The target is a DUF3368 domain-containing protein from Actinomycetota, possibly one domain of a longer chain. Its site is a mostly helical surface with adjoining loops, where the binder is a 71-residue helical miniprotein.

Target sequence: MTTKGLLVFDSSPLNHFARANELETLRKLVQDFECVTTKAVLSELRKGVDRYPSIAAATALDWITVVPCDDLDELYLFGHYMNRLGNSQRNAGEASVLAWAEAHSAAAYIDDQVACNVGRARGVRVHRTLQLVIAAFKGGLLTETRAQEVIRSLADADARFPQTVREDLLGWARSQDPPLL

Starting binder: SAKAARLAAIAKELAHELSDLMNSPEGMSDGEEKEFFKYMVRTFKANGATDKETRASLYATLEKVVELSEQ

Predicted starting complex, target first:
């Protein structure tokens, strides 16, 4: 019986990896997980294709399952997360990701701080793109040099990281309390 | 069909009501959310919705709430 972990991705990580031309890297980093996104996230990604054609690659990944997020439990949670994200966050994608993650005990990849806080308050395991790259380095999937290159490429694709991370990912990670390395 | 039109009209009405509650100064507590969700389910079933039609109608309701929040 498989005990593969479940990951559900918000649009932001997928957008940035697509624009950085690092989607194959992402696939390798998460190859041991069952990976999901939602119809709402897919809709958000498609809106960006006109400006950034490279986003189209994120809408057709054969290693991510797209779920409708429409079972009764999922719909209840979607409404809950829409309510908590409020007018400060008009983001059906984030609400659907958190709803699905809670309903299925999946970890969510979300970069927006408000959405992360809302999800964590309900016990959802929420991780940011930065944590993915650090974990990949710790697990031996990326060298120090490649991890730094990936971070720089994501930052060039408008991923928002602490300023020092762009220049020295591992130094930043070691400086955290508790240390992330 | 007449039932489909009735369920769609109910979904639209519930979406406005839910949106108003969510955007009120007090917002909705967890208990109020749960009770309103139960109310929506009961309302669709009282109007002849099957389990599948209830899920579709709830989806349509929440989709409308998203549309209203973007205005």
């Amino acid at each position: 019986m498989t005990t593969k972990g479940l990951l559900v991705f918000d649009s932001s990580p997928l957008n940035h990896f697509a624009r950085a031309n690092e989607l194959e890297t992402l696939r390798k980093l998460v190859q041991d997980f069952e990976c999901v996104t939602t119809k709402a996230v897919l809709s958000e990604l498609r809106k960006g294709v006109d400006r950034y054609p490279s986003i189209a690659a994120a809408t057709a990944l054969d290693w991510i399952t797209v779920v409708p997020c429409d079972d009764l439990d999922e719909l209840y949670l979607f409404g809950h997360y829409m309510n908590r994200l409020g007018n400060s966050q008009r983001n059906a994608g984030e609400a659907s990701v958190l709803a699905w993650a809670e309903a299925h005990s999946a970890a969510a990849y979300i970069d927006d701080q408000v959405a992360c806080n809302v999800g964590r308050a309900r016990g959802v395991r929420v991780h940011r793109t930065l944590q993915l790259v650090i974990a990949a380095f710790k697990g031996g999937l990326l060298t120090e040099t490649r991890a730094q290159e990936v971070i720089r490429s994501l930052a060039d694709a408008d991923a928002r990281f602490p300023q020092t991370v762009r220049e020295d990912l591992l130094g930043w990670a070691r400086s955290q309390d508790p240390p992330l390395l | 069909s007449a039932k489909a039109a009735r369920l769609a009209a109910i979904a639209k009405e519930l979406a406005h009501e839910l949106s108003d509650l969510m955007n009120s100064p007090e917002g909705m507590s967890d208990g109020e959310e749960k009770e309103f969700f139960k109310y929506m389910v009961r309302t669709f079933k009282a109007n002849g919705a099957t389990d599948k039609e209830t899920r579709a109608s709830l989806y349509a309701t929440l989709e409308k709430v998203v549309e209203l929040s973007e205005q």

The target's helices present Leu72, Leu75, Tyr76, Phe78, Gly79, His80, Met82, Asn83, Gln89 and Arg122, while its loops supply Asp70, Asp71, Asn87 and Ser88. All structures here are computed, and each change in binding reflects a model's prediction of the interface, with nothing measured. Edits are always to the binder, and each variant is built on and compared with the template, the best design so far.

What does p.Lys34Leu/p.Phe37Met do to the starting design? It underperforms by a wide margin in silico. In the template, these helix 2 residues share a patch of the target: Lys34 rests against Tyr76, and Phe37 against Leu72, Leu75 and Tyr76. The variant cannot be placed reliably, so its contacts are unknown. Flexible methionine may fill the patch less well than a flat ring, though this variant cannot separate the edits.

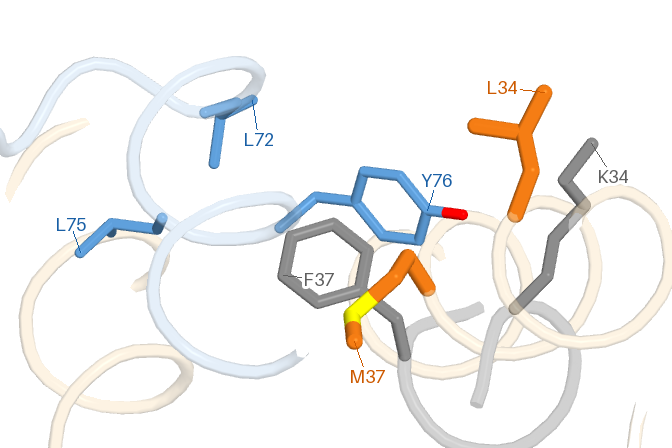
The edits p.Lys34Leu/p.Phe37Met beside target Leu72, Leu75 and Tyr76, with old side chains in gray, new ones in orange and target residues in blue. The close-ups each come from a single predicted structure, whose polar contacts are dashed; a bond that most other predictions lack is treated as absent in the text.

How does p.Asp30Phe/p.Glu33Pro fare? In silico it underperforms heavily. Also on helix 2, the template's Asp30 forms a salt bridge with target Arg84, and Glu33 hydrogen-bonds to target His80 and Asn83. No dependable pose emerges for the variant. Both carboxylates are gone, and proline tends to disrupt helices, so either lost polar pairing or a distorted backbone could be responsible.

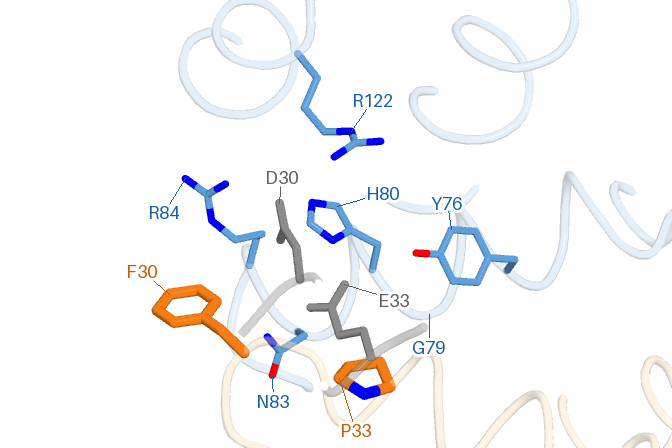
The edits p.Asp30Phe/p.Glu33Pro near target Tyr76, His80, Asn83, Arg84 and Arg122.

What comes of p.Ala11Val/p.Lys34Leu? This variant outperforms by a wide margin in silico and becomes the template. Position 11, in helix 1, has no lasting contact with the target before or after. Leu34 lies against target Tyr76 as lysine did, plausibly giving the ring a better nonpolar partner.

Elsewhere, binder Asp30 gains a salt bridge to target Arg122, while binder Leu62 and Val66 reach target Gly79 and Asn87, respectively. Binder Met22 leaves target Met82, and hydrogen bonds disappear from binder Asn23 to target Asn87 and from binder Met28 to target Asn83, the latter through backbone. Neither edit can take sole credit, but the result suggests that Met37 was the likelier problem in the earlier pairing with Leu34.

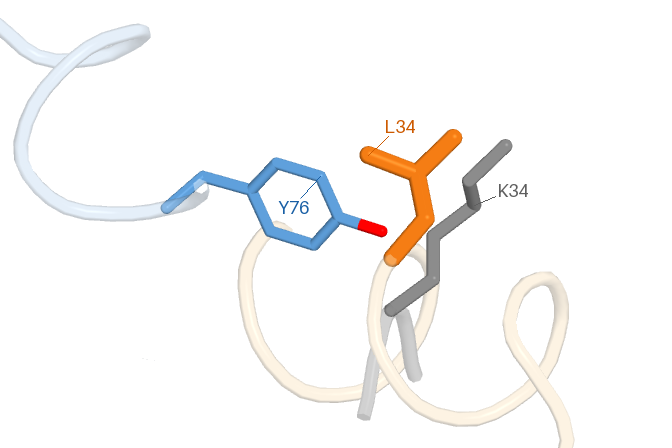
The edit p.Lys34Leu beside target Tyr76.

Where does p.Glu33Asp/p.Val41Asp leave the design? It greatly underperforms the template in silico. Binder Glu33 now hydrogen-bonds to target His80 and pairs with target Arg84, while Val41, further along helix 2, just grazes target Leu72. The variant's position on the target is uncertain. Asp33 keeps the charge but may be too short, and Asp41 brings a charge close to a hydrophobic side chain.

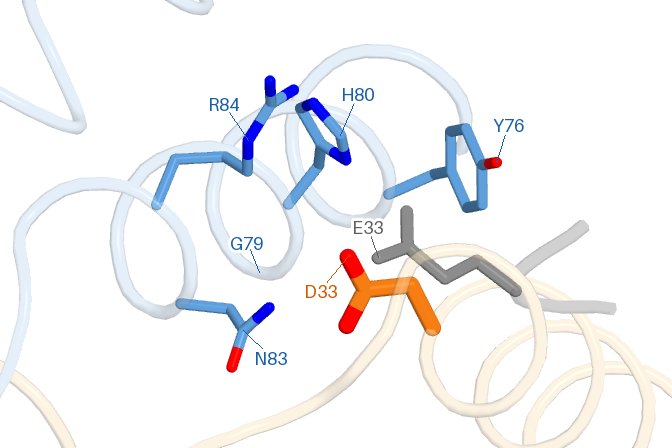
The edit p.Glu33Asp near target Tyr76, Gly79, His80, Asn83 and Arg84.

What happens with p.Val65Lys alone? The variant underperforms sharply in silico. Binder Val65, in helix 3, only brushes target Asn87, yet with lysine there the model finds no convincing arrangement. So faint a contact does not explain the loss. Perhaps a long, charged side chain disturbs the packing that holds this helix in place.

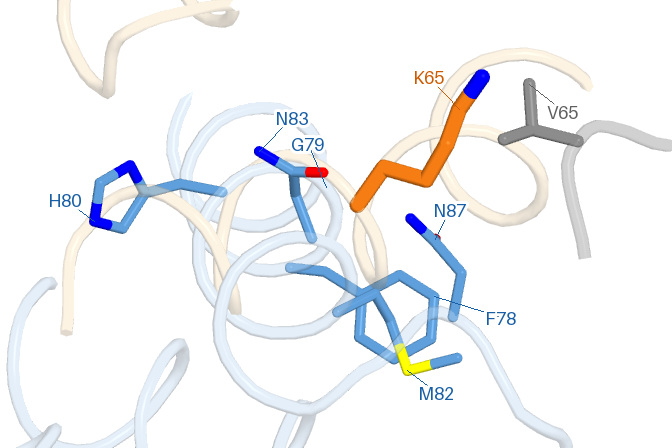
The edit p.Val65Lys near target Phe78, Met82, Asn83 and Asn87, with the variant laid onto the template's pose.

And p.Tyr59Met/p.Val65Arg? In silico, this pair underperforms by a long way. On helix 3 of the template, Tyr59 leans on target Leu75 and Val65 skims target Asn87, whereas the variant lacks a trustworthy pose. Arginine resembles the lysine just tried and could account for the result, leaving the cost of losing the tyrosine ring unknown.

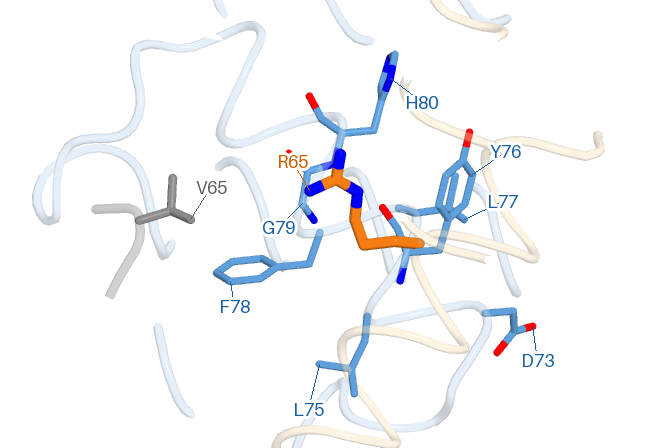
The edit p.Val65Arg with target residues including Leu75, Tyr76, Phe78 and His80, the variant overlaid on the template's pose.

How does the design respond to p.Phe37Tyr/p.Glu70Asp? It underperforms severely in silico. Binder Phe37 covers target Leu72, Leu75 and Tyr76. Binder Glu70, at the end of helix 3, hydrogen-bonds to target Ser88 and the backbone of target Gln89. Although both edits look conservative, the complex is no longer modelled with confidence. An added hydroxyl may suit the nonpolar patch poorly, or the shorter acid may miss its partners.

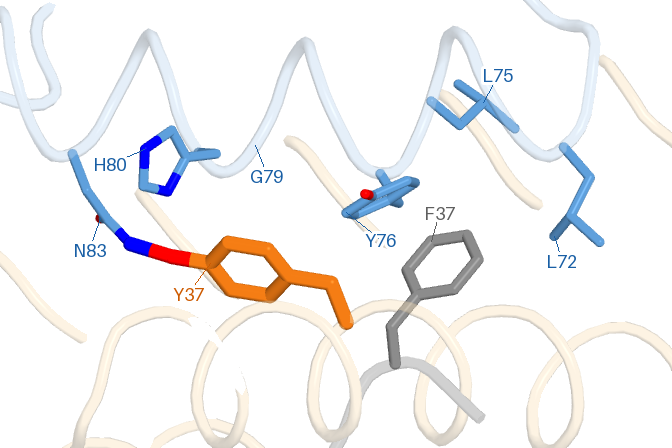
The edit p.Phe37Tyr near target Leu72, Leu75, Tyr76 and His80.

What is the effect of p.Ala8Lys? It outperforms in silico, and the template now carries Lys8 along with Val11 and Leu34. Neither alanine nor lysine at this helix 1 position keeps in touch with the target, so contacts do not explain the gain. An indirect effect on the binder's fold or surface charge is possible.

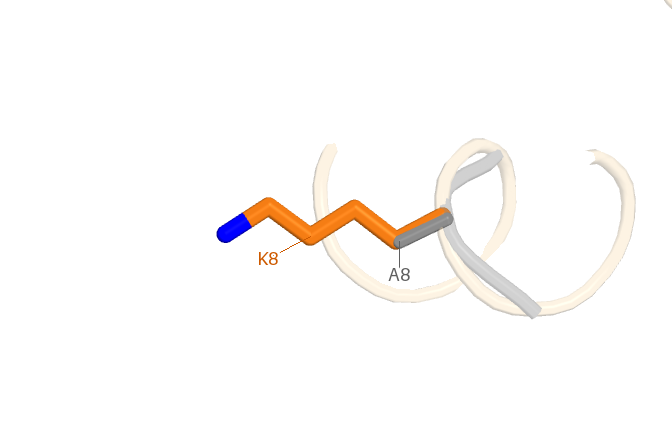
The edit p.Ala8Lys, with no target residue close enough to be drawn.

How does p.Phe37Leu/p.Ser69Glu compare? The variant underperforms by a large margin in silico. In the template, Phe37 spans target Leu72, Leu75 and Tyr76, and Ser69 in helix 3 sits against target Asn87. The variant has no reliable placement. Leucine is hydrophobic but lacks the ring's breadth, and glutamate may crowd a spot where serine fits.

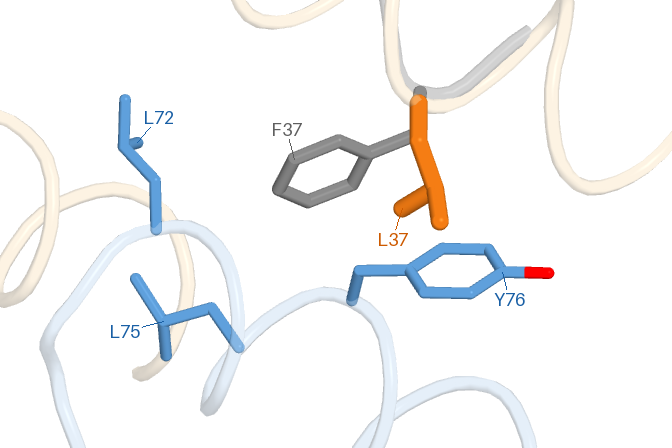
The edit p.Phe37Leu beside target Leu72, Leu75 and Tyr76, with the variant superposed on the template's pose.

What follows from p.Arg55His/p.Glu70Gln? In silico it underperforms substantially. Binder Arg55, in helix 3, hydrogen-bonds to the backbone of target Asp70 and lies along target Asp71 and Leu75, but His55 meets only target Leu72. Binder Gln70 loses glutamate's hydrogen bonds to target Ser88 and Gln89. Binder Val66 picks up target Met82, while binder Asp30 loses its salt bridge with target Arg122. Helix 3 appears to give up a polar anchor at each end of its contact face.

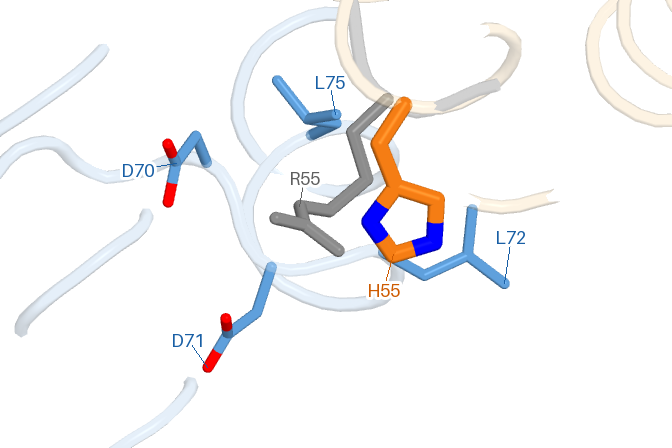
The edit p.Arg55His near target Asp70, Asp71, Leu72 and Leu75.

What about p.Arg55Glu/p.Val65Glu? This variant greatly underperforms in silico. Binder Glu55 loses arginine's hold on target Asp70 and Asp71 and scarcely reaches target Leu75 and Phe78. Binder Glu65 loses valine's light touch on target Asn87. Binder Phe37 and Leu58 both part from target Leu75, and the bridge from binder Asp30 to target Arg122 goes too. Glutamate cannot donate arginine's hydrogen bond and may be repelled by the acidic loop, though another long, charged residue at 65 could also contribute.

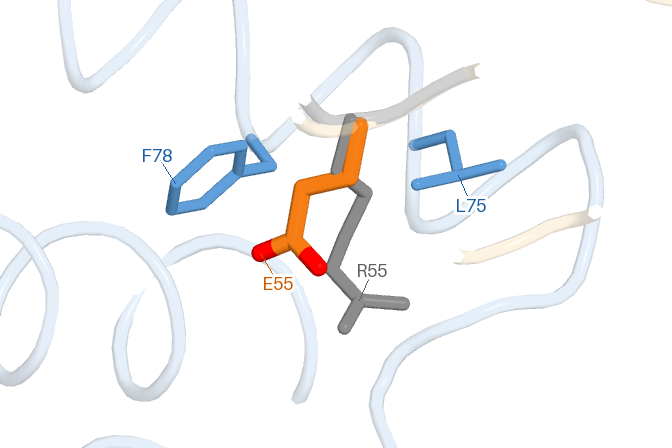
The edit p.Arg55Glu near target Leu75 and Phe78, with the old binder laid onto the new pose.

How does p.Leu58Arg/p.Ser69Thr turn out? It underperforms badly in silico. Along helix 3 of the template, Leu58 nestles against target Leu75 and Ser69 against target Asn87. The model cannot settle on a pose for the variant. A charge introduced into leucine-to-leucine packing seems the likelier cause, but threonine's extra methyl group is not tested separately.

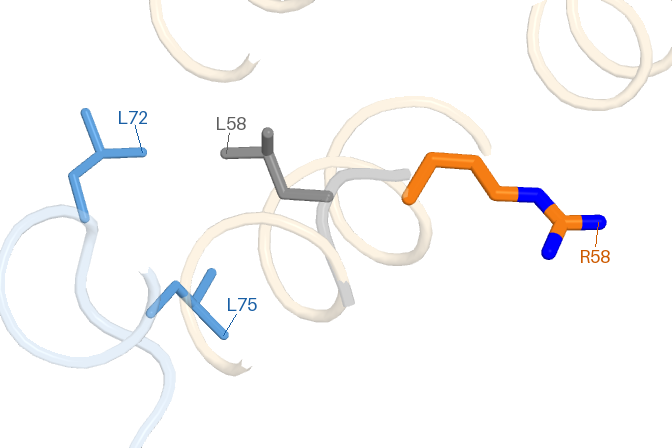
The edit p.Leu58Arg beside target Leu72 and Leu75, with the variant set onto the template's pose.

What does p.Leu58Met/p.Val66His bring? In silico, the pair underperforms by a great deal. Binder Leu58 contacts target Leu75, and binder Val66, later in helix 3, tucks against target Asn87, Ser88 and Gln89. How the variant would sit is unresolved. Histidine may be too bulky for that turn of the target, and methionine may not reproduce leucine's branched shape.

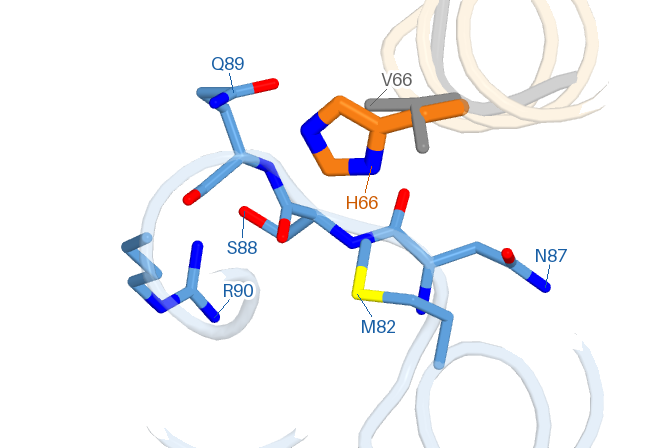
The edit p.Val66His near target Met82, Asn87, Ser88 and Gln89, with the variant overlaid on the template's pose.

How does p.Met22Trp/p.Glu63Met perform? It outperforms in silico, and both edits join the template. In helix 1, Met22 touches target Asn83, while Trp22 extends over target Gly79 as well; glycine's lack of a side chain plausibly leaves room for the ring. In helix 3, Glu63 has no persistent target contact, whereas Met63 gives target Phe78 a nonpolar neighbor. Binder Asp30 gains a backbone hydrogen bond with target Tyr76, although binder Glu33 loses its hydrogen bond to target Asn83 and binder Leu62 leaves Phe78. Either edit, or both, may supply the gain.

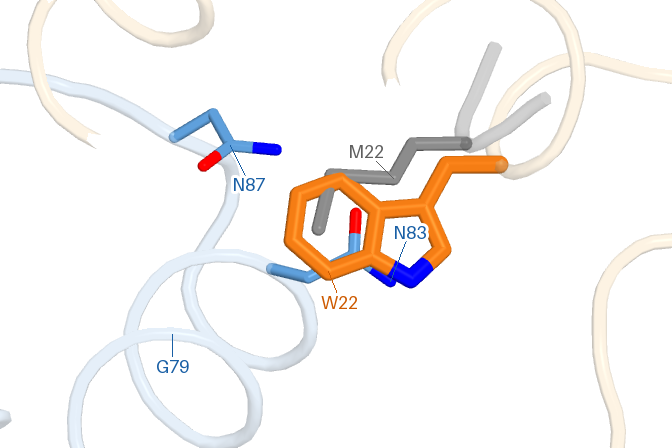
The edit p.Met22Trp near target Gly79, Asn83 and Asn87.

What results from p.Glu33Gln/p.Phe37Leu? The variant underperforms steeply in silico. In the template, Glu33 hydrogen-bonds to and rests on target His80, and Phe37 still covers target Leu72, Leu75 and Tyr76. No credible pose is found after the edits. Removing the charge may weaken the histidine pairing, and leucine again may underfill the patch. Every replacement of Phe37 comes with another edit, so its importance remains an inference.

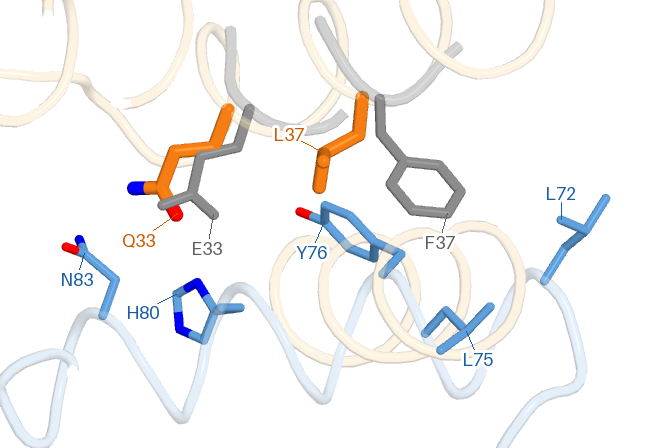
The edits p.Glu33Gln/p.Phe37Leu near target Leu72, Leu75, Tyr76, His80 and Asn83, with the variant laid onto the template's pose.

The best design overall carries p.Ala8Lys/p.Ala11Val/p.Met22Trp/p.Lys34Leu/p.Glu63Met. It outperforms the starting binder by a wide margin in silico, and its interface is predicted with confidence.

Final binder: SAKAARLKAIVKELAHELSDLWNSPEGMSDGEELEFFKYMVRTFKANGATDKETRASLYATLMKVVELSEQ

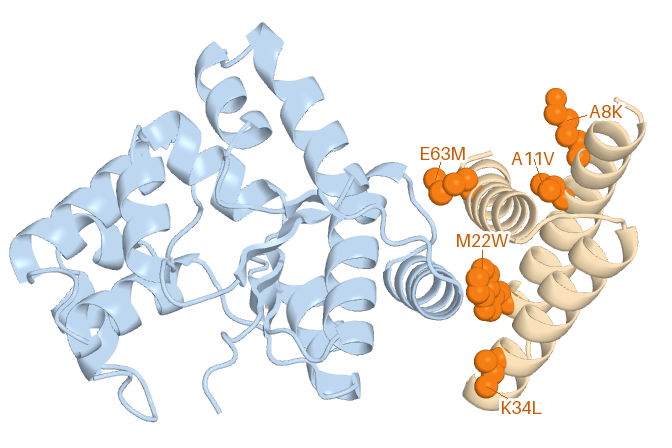
The whole final complex, with the target in pale blue, the binder in pale orange and side chains that differ from the start as orange spheres.

The predictions favor a binder that covers the target's helical face with nonpolar side chains. Binder Phe37 lies across target Leu72, Leu75 and Tyr76, supported by binder Leu34 on Tyr76 and binder Leu58 and Tyr59 on Leu75. Binder Tyr59 and Met63 meet target Phe78, binder Trp22 and Leu62 cover target Gly79, and a compact binder Val66 fits against target Asn87, Ser88 and Gln89.

Around this core, they favor polar groups with suitable reach and charge: binder Arg55 at the backbone of target Asp70, binder Asp30 at target Arg122, binder Glu33 at target His80, and binder Glu70 at target Ser88 and Gln89. Judging mostly from paired edits, they disfavor replacing binder Phe37 or Arg55, shortening or neutralizing binder Glu33 or Glu70, adding charge at binder position 41 or 58, and putting long, charged side chains at binder position 65.